Mutations in a helical minibinder against a cyanobacterial UBC core domain-containing protein

Target, a UBC core domain-containing protein from Cyanophyceae, possibly one domain of it: MSIRDERLTNDYRALQRLCAFNEPVKIKILEKRGEPPDYYRIQLSNCKGVESVSSNIPKYRTEHIIVISNFPSEYPDPGKLPNVTMETPIFHPNVFSHGGFCFKGGELEKLNQPLDALVKRVISMIQYEIRRFGVPANSNARDWANINQHLFPLSTDSTTSQSKPNLTWR

Starting binder, 80 residues: QNLEKEHERVGKLYQAAVKQYEKTKKKYENVKASKGGGDDDADEEADDLLEDLKDLAQFIRFLKSLYDKFQEQLEKQAAQ

Structure prediction before any mutation:
Amino acid sequence: MSIRDERLTNDYRALQRLCAFNEPVKIKILEKRGEPPDYYRIQLSNCKGVESVSSNIPKYRTEHIIVISNFPSEYPDPGKLPNVTMETPIFHPNVFSHGGFCFKGGELEKLNQPLDALVKRVISMIQYEIRRFGVPANSNARDWANINQHLFPLSTDSTTSQSKPNLTWR
Amino acid sequence: QNLEKEHERVGKLYQAAVKQYEKTKKKYENVKASKGGGDDDADEEADDLLEDLKDLAQFIRFLKSLYDKFQEQLEKQAAQ
């Protein structure tokens, strides 16, 4: 019996409850590995994020796949974090070009939250609901975000701009 | 292996988490008290610290529950 196995077991149960009840973002475990699981591939639906930016105009995406993996042997000791990686494209200040999330800020090295809380935080980051970016993993995304809050995925302008083409639409 | 080693490790993690919680709470209170100059940066730091406190509280609850579970299991083993 180990703290790592007990935490991983509790994490799986908490994630299953989240998958059953979370709204408006739908969460589905596409794949898990291990007993207790220590690898997850998770689909997020109805989760509006920024896929890319061209000439300051964002392209939005509502379906994402994330991978949670590489739980350290010392998990859940402070600073012993799993990796969270976007498989699907994203433009976000806290996501490296290789897709890895940076949870920098506060005392991030202490991974104290259960897995369901981690997934909720990832959803909030994708949707630009967390607006303090700290030291960016993607400086271009931070620069864009600092001056384009009106285009964040859940703003009124983000829904209007995509559904209302310019009269000079080429 | 050994349940005694894991029980001791959970106890040390619990004590460290409580200490970190108190340290983080003091830092949060200091940031809130200094809000009079540079309010936007202080508000952002305070929000990060508040999220850290929430995470630490959840972790402390988990560690306490697990500590008690391992204690009960050690007492069962000693009774055999």

The site includes the target's N-terminal residues and first helix, the loop around Pro76 and Asp77, the stretch from Glu107 to Arg121, and a loop carrying Arg131 and Arg132. The binder meets it with two helices, mostly the second. All structures and binding effects described here are computational predictions, and none has been tested by experiment. Each design is compared with the baseline, the best design up to that point, beginning with the starting sequence. Mutations always refer to the binder.

The first design combines Glu6Asp in helix 1 with Leu63Met in helix 2. The binder's Glu6 rests against target Ser2 and hydrogen-bonds to the backbone of target Ile3, which Leu63 only grazes. Predicted affinity is lower, and the pair is dropped. Asp6 touches Ile3 without the hydrogen bond, Met63 brushes target Pro76, and the binder shifts, costing Phe62 and Phe70 some of their packing. Aspartate may be too short to reach the backbone, although either mutation could be responsible.

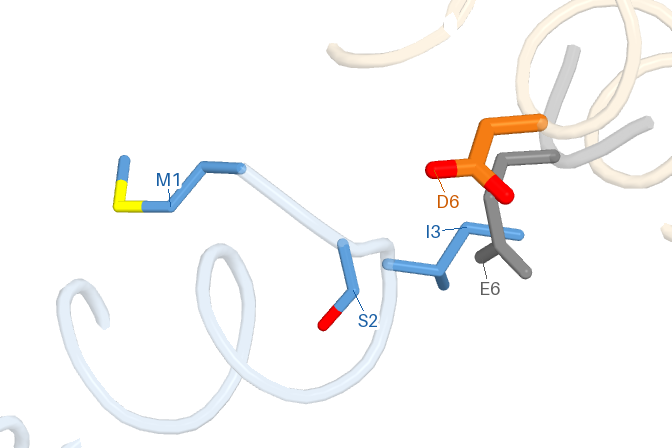
Glu6Asp beside target Met1, Ser2 and Ile3, with the old side chain in gray, the new one in orange and target residues in blue. Dashes in these pictures mark polar contacts in a single prediction; only those that persist from model to model count as bonds in the text.

Phe70Tyr adds a hydroxyl to a helix 2 ring that lies against target Met1, Ser2 and Glu6. Predicted affinity is essentially unchanged, so phenylalanine stays. Tyr70 hydrogen-bonds to the Met1 backbone in place of the earlier packing, apparently an even exchange.

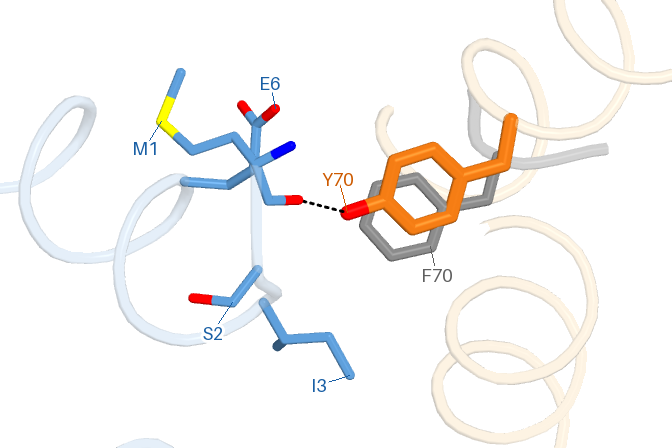
Phe70Tyr with target Met1, Ser2, Ile3 and Glu6.

Val10Met lengthens a helix 1 side chain that sits against target Ile3. The mutation is computed to be neutral and is not kept. Methionine contacts the same isoleucine and finds no further partner, suggesting that valine already supplies the useful nonpolar surface.

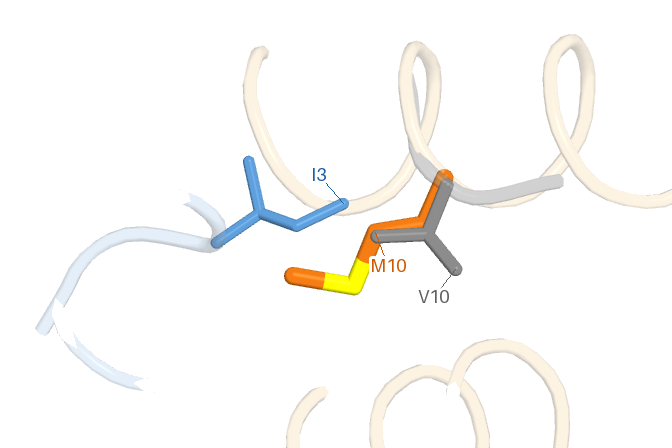
Val10Met next to target Ile3.

One turn along, Leu13Tyr replaces a leucine that packs against target Asp77. This is expected to reduce affinity, and leucine is retained. The model yields no reliable binding arrangement, so the tyrosine's contacts are unknown. A large, rigid ring may fit poorly against this loop, but that remains conjecture.

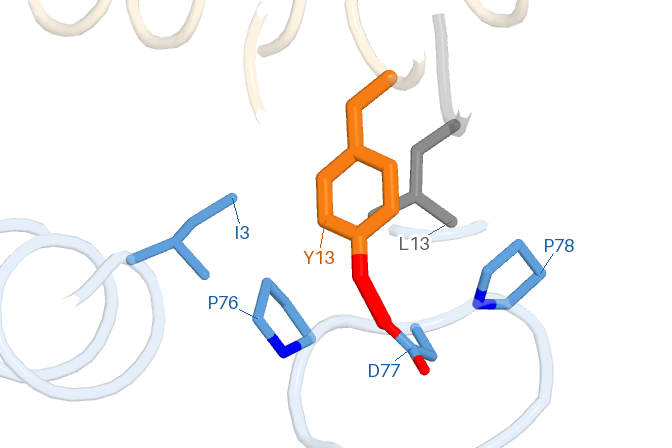
Leu13Tyr near target Ile3, Pro76, Asp77 and Pro78.

Arg9Gln alters a helix 1 residue that forms a salt bridge with target Asp77 and a hydrogen bond to the backbone of target Glu74. There is no clear predicted gain or loss, and the baseline stands. Gln9 makes only a glancing contact with Asp77. Elsewhere, binder Lys27 pairs with target Glu107, and binder Asp52 and Leu56 meet target Leu111. These contacts may compensate, or the arginine's exposed interactions may contribute little.

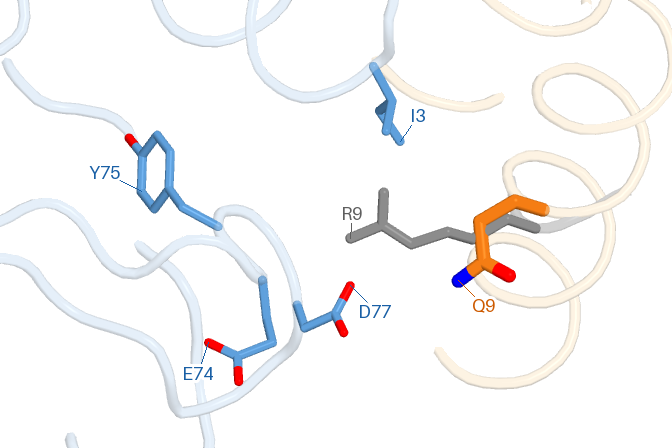
Arg9Gln with target Ile3, Glu74, Tyr75 and Asp77.

Gln58Arg changes a residue in the middle of helix 2 that leans on target Pro114. The result is a large predicted gain, and this design becomes the baseline. Arg58 keeps the proline contact and adds a salt bridge to target Asp116. Its long aliphatic stem can lie against the proline ring while the guanidinium group reaches the carboxylate, a combination that seems to outweigh the nearby positive charge of target Arg17.

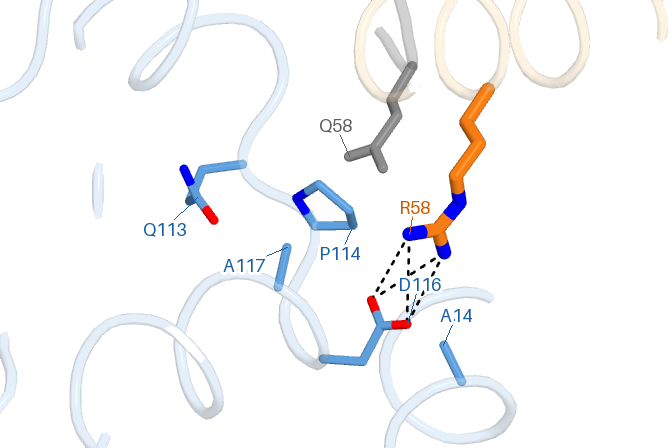
Gln58Arg among target Ala14, Gln113, Pro114, Asp116 and Ala117.

The next design pairs Glu6Pro with Arg58Met, replacing the binder's contacts with target Ser2 and Ile3 at one position and with Pro114 and Asp116 at the other. It is a much poorer predicted binder and is discarded. Pro6 scarcely reaches Ile3, and Met58 packs against Pro114 with no salt bridge. Proline also lacks the amide hydrogen needed within a helix and may distort helix 1. Both changes are plausible causes, and their shares cannot be separated.

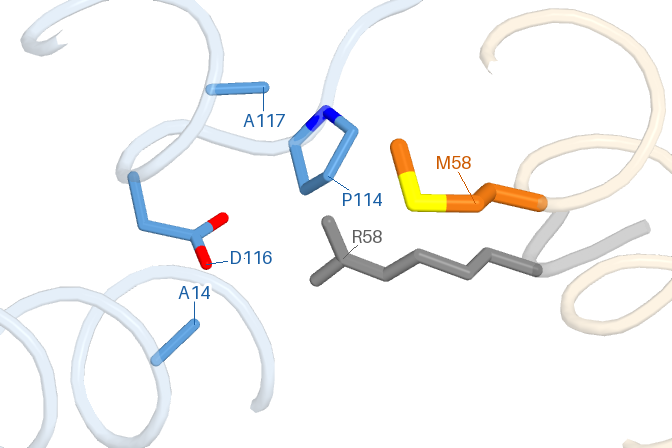
Arg58Met with target Ala14, Pro114, Asp116 and Ala117.

Arg58Lys puts a different positive side chain where arginine engages target Pro114 and Asp116. The substitution is computed to be unfavorable, and arginine remains. Lys58 holds no persistent contact with the target. Charge alone thus appears insufficient, perhaps because arginine's greater reach and broad, flat end are needed to engage both residues.

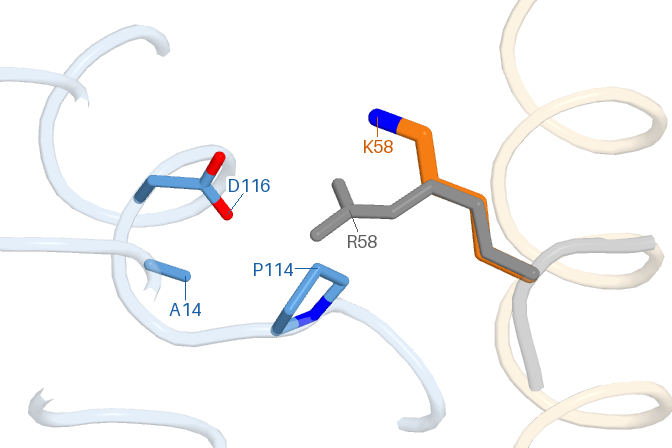
Arg58Lys near target Ala14, Pro114 and Asp116.

Asp48Glu extends an acidic side chain on helix 2 by one methylene. Asp48 pairs with target Arg132 in the starting model but has no stable partner in the current baseline. Predicted affinity is higher, and Glu48 joins Arg58 in the baseline. The glutamate forms a salt bridge with Arg132, probably because its extra length spans the gap more easily. Binder Glu44 also picks up packing and a backbone hydrogen bond with target Arg131, and binder Lys27 pairs with target Glu107.

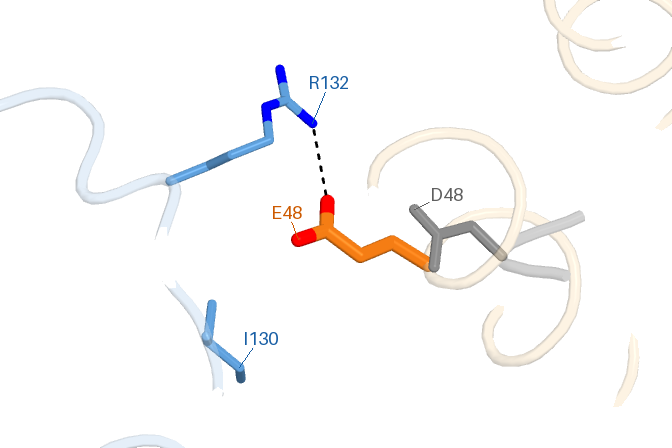
Asp48Glu beside target Ile130 and Arg132.

Arg58Ile places a branched hydrophobic residue at the position that contacts target Pro114 and Asp116. The outcome is a predicted loss, and the mutation is not adopted. Ile58 hardly touches the proline and cannot pair with the aspartate, consistent with a need for both length and charge. Farther along the helix, binder Glu44 and Glu45 lose contacts with the target's Arg131 and Arg132 loop.

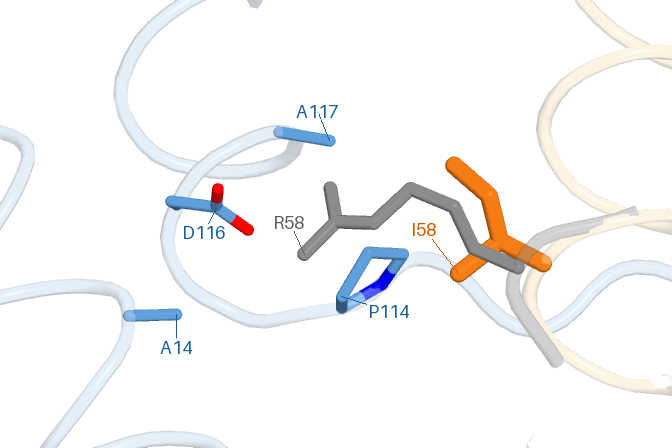
Arg58Ile with target Ala14, Pro114, Asp116 and Ala117.

Glu44Leu and Arg58Glu are then made together. Glu44 lies against target Arg131 and Arg132 and hydrogen-bonds to the Arg131 backbone, while Arg58 holds Pro114 and Asp116. The pair is expected to reduce affinity, and neither is kept. Leu44 retains only packing against Arg132, Glu58 makes marginal contact with Pro114, and the bridge from binder Lys27 to target Glu107 disappears. Removing an acid beside arginines and adding one near an aspartate could each be costly.

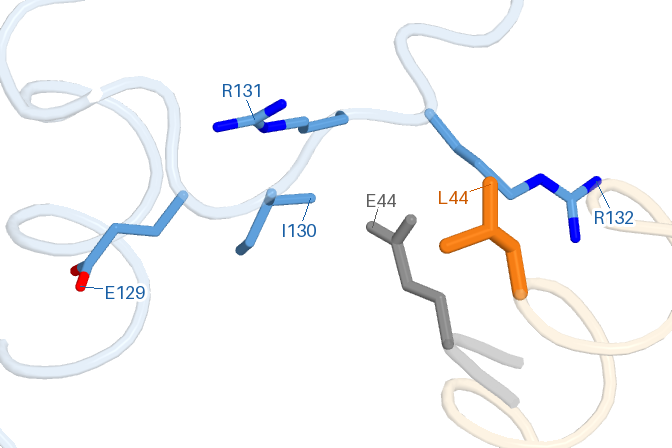
Glu44Leu near target Glu129, Ile130, Arg131 and Arg132.

Glu45Ser and Gln73Arg alter opposite ends of helix 2, where Glu45 rests on target Arg132 and Gln73 lightly touches target Met1. Predicted affinity is lower, leaving the baseline as it is. Ser45 has no lasting contact, Arg73 remains only just in touch with Met1, and binder Glu44 loses its packing against both target arginines. Thinning the acidic cluster is a reasonable explanation, though Glu45Ser is not examined alone.

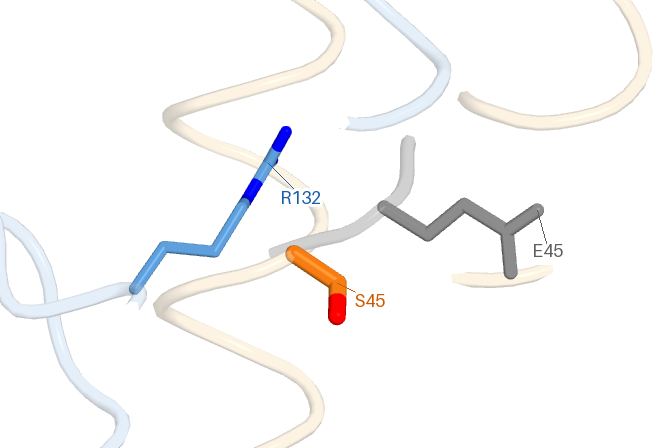
Glu45Ser with target Arg132.

Another design combines Asp55Asn with Phe70Tyr. Asp55 hydrogen-bonds to target Gln113 and packs against Pro114, and Phe70 now contacts target Met1. Predicted affinity stays about level, and the pair is not carried forward. Asn55 keeps the proline contact without the hydrogen bond, while Tyr70 again bonds to the Met1 backbone. Since Phe70Tyr alone is neutral in an earlier background, the charge at position 55 probably matters little here.

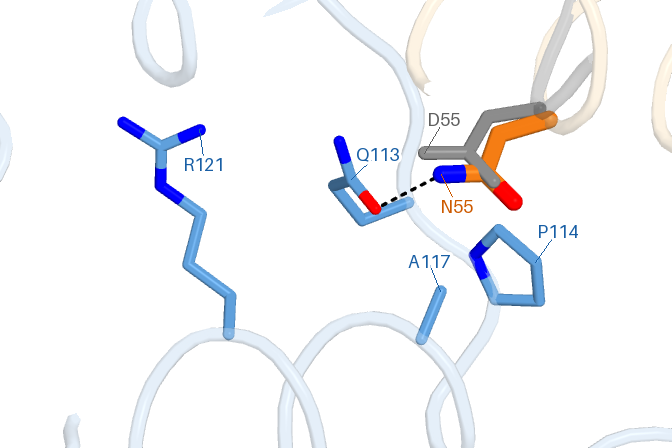
Asp55Asn with target Gln113, Pro114, Ala117 and Arg121.

Lys35Leu changes a helix 1 residue with no regular target contact. Its computed effect on affinity is negligible, and lysine stays. Leu35 likewise remains clear of the target, so its added hydrophobic surface has nothing there to pack against.

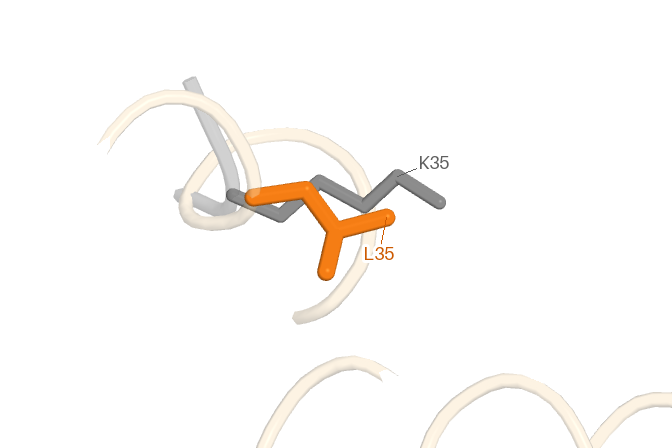
Lys35Leu, with no target residue close enough to be drawn.

Phe62Met replaces a helix 2 ring that lies against Glu6, Arg7 and Asn10 of the target's first helix. Predicted affinity is far lower, and phenylalanine is retained. Met62 still touches Glu6 and Arg7 and reaches Ile3, but it loses Asn10, and distant binder Glu44 loses its hold on the target's arginine loop. A broad, rigid ring probably seats the binder against this helix in a way that a slim, flexible chain cannot.

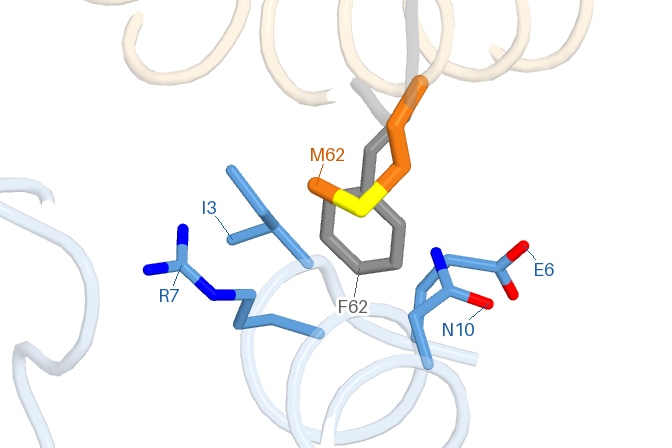
Phe62Met against target Ile3, Glu6, Arg7 and Asn10.

Asp55Asn is next combined with Leu66Asn. Asp55 contacts target Gln113 and Pro114 as before, and Leu66 packs against target Ile3 and Glu6. The design is a better predicted binder, and both mutations enter the baseline. Asn55 preserves the Gln113 hydrogen bond and the proline contact, Asn66 touches the same residues as leucine, and binder Gln20 newly meets target Leu111. These small differences do not readily explain the gain. The neutral result for Asp55Asn with Phe70Tyr hints at a role for Asn66, but neither asparagine is tested alone.

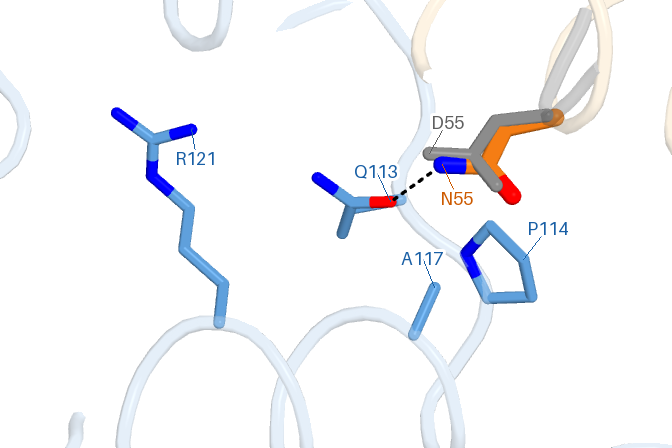
Asp55Asn beside target Gln113, Pro114, Ala117 and Arg121.

Arg58Glu with Phe59Glu makes neighboring helix 2 positions acidic. Arg58 contacts target Pro114 and Asp116, and Phe59 packs against target Pro76 and Asn112. The combination is computed to be strongly unfavorable and is dropped. Glu58 has no consistent partner, and Glu59 exchanges the ring's packing for a salt bridge with target Arg7. Binder Lys27, Asn55 and Leu56 also lose contacts. The new ion pair evidently fails to offset these losses, although the two mutations cannot be weighed separately.

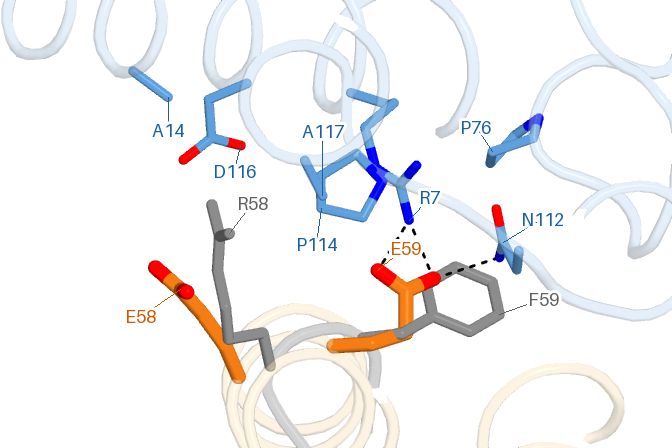
Phe59Glu and Arg58Glu with target Arg7, Pro76, Asn112, Pro114 and Asp116.

The best design overall carries Asp48Glu, Asp55Asn, Gln58Arg and Leu66Asn. Its predicted affinity is far higher than that of the starting binder, and its interface is modeled with confidence.

Final binder: QNLEKEHERVGKLYQAAVKQYEKTKKKYENVKASKGGGDDDADEEADELLEDLKNLARFIRFLKSNYDKFQEQLEKQAAQ

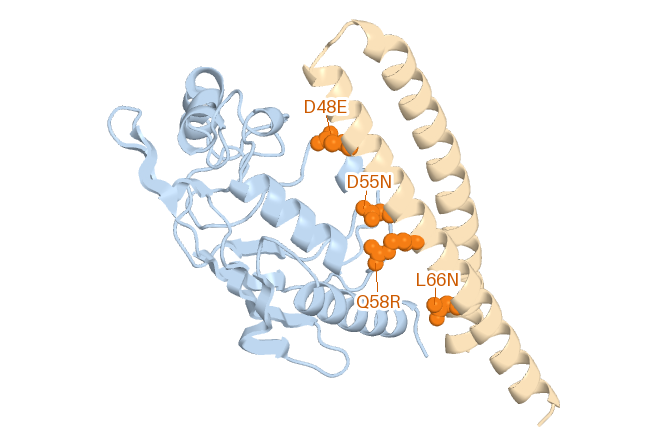
The final complex, with the target in pale blue, the binder in pale orange and side chains that differ from the start as orange spheres.

For this target, the predictions most clearly favor arginine at binder position 58, lying across target Pro114 to reach Asp116, and phenylalanine at 62 against the target's first helix. They also favor glutamate over aspartate at 48, facing target Arg132. Evidence from paired mutations supports keeping the binder's Glu44 and Glu45 beside that arginine, Phe59 against target Pro76 and Asn112, and Glu6 at the target's N-terminus. Asparagines at 55 and 66 are favored as a pair. Positions 9, 10, 35 and 70 tolerate the substitutions tried without predicted benefit. The models argue against lysine or isoleucine at 58, methionine at 62 and tyrosine at 13. With less certainty about the individual mutations, they also discourage methionine at 58, acids at 58 and 59, and aspartate or proline at 6.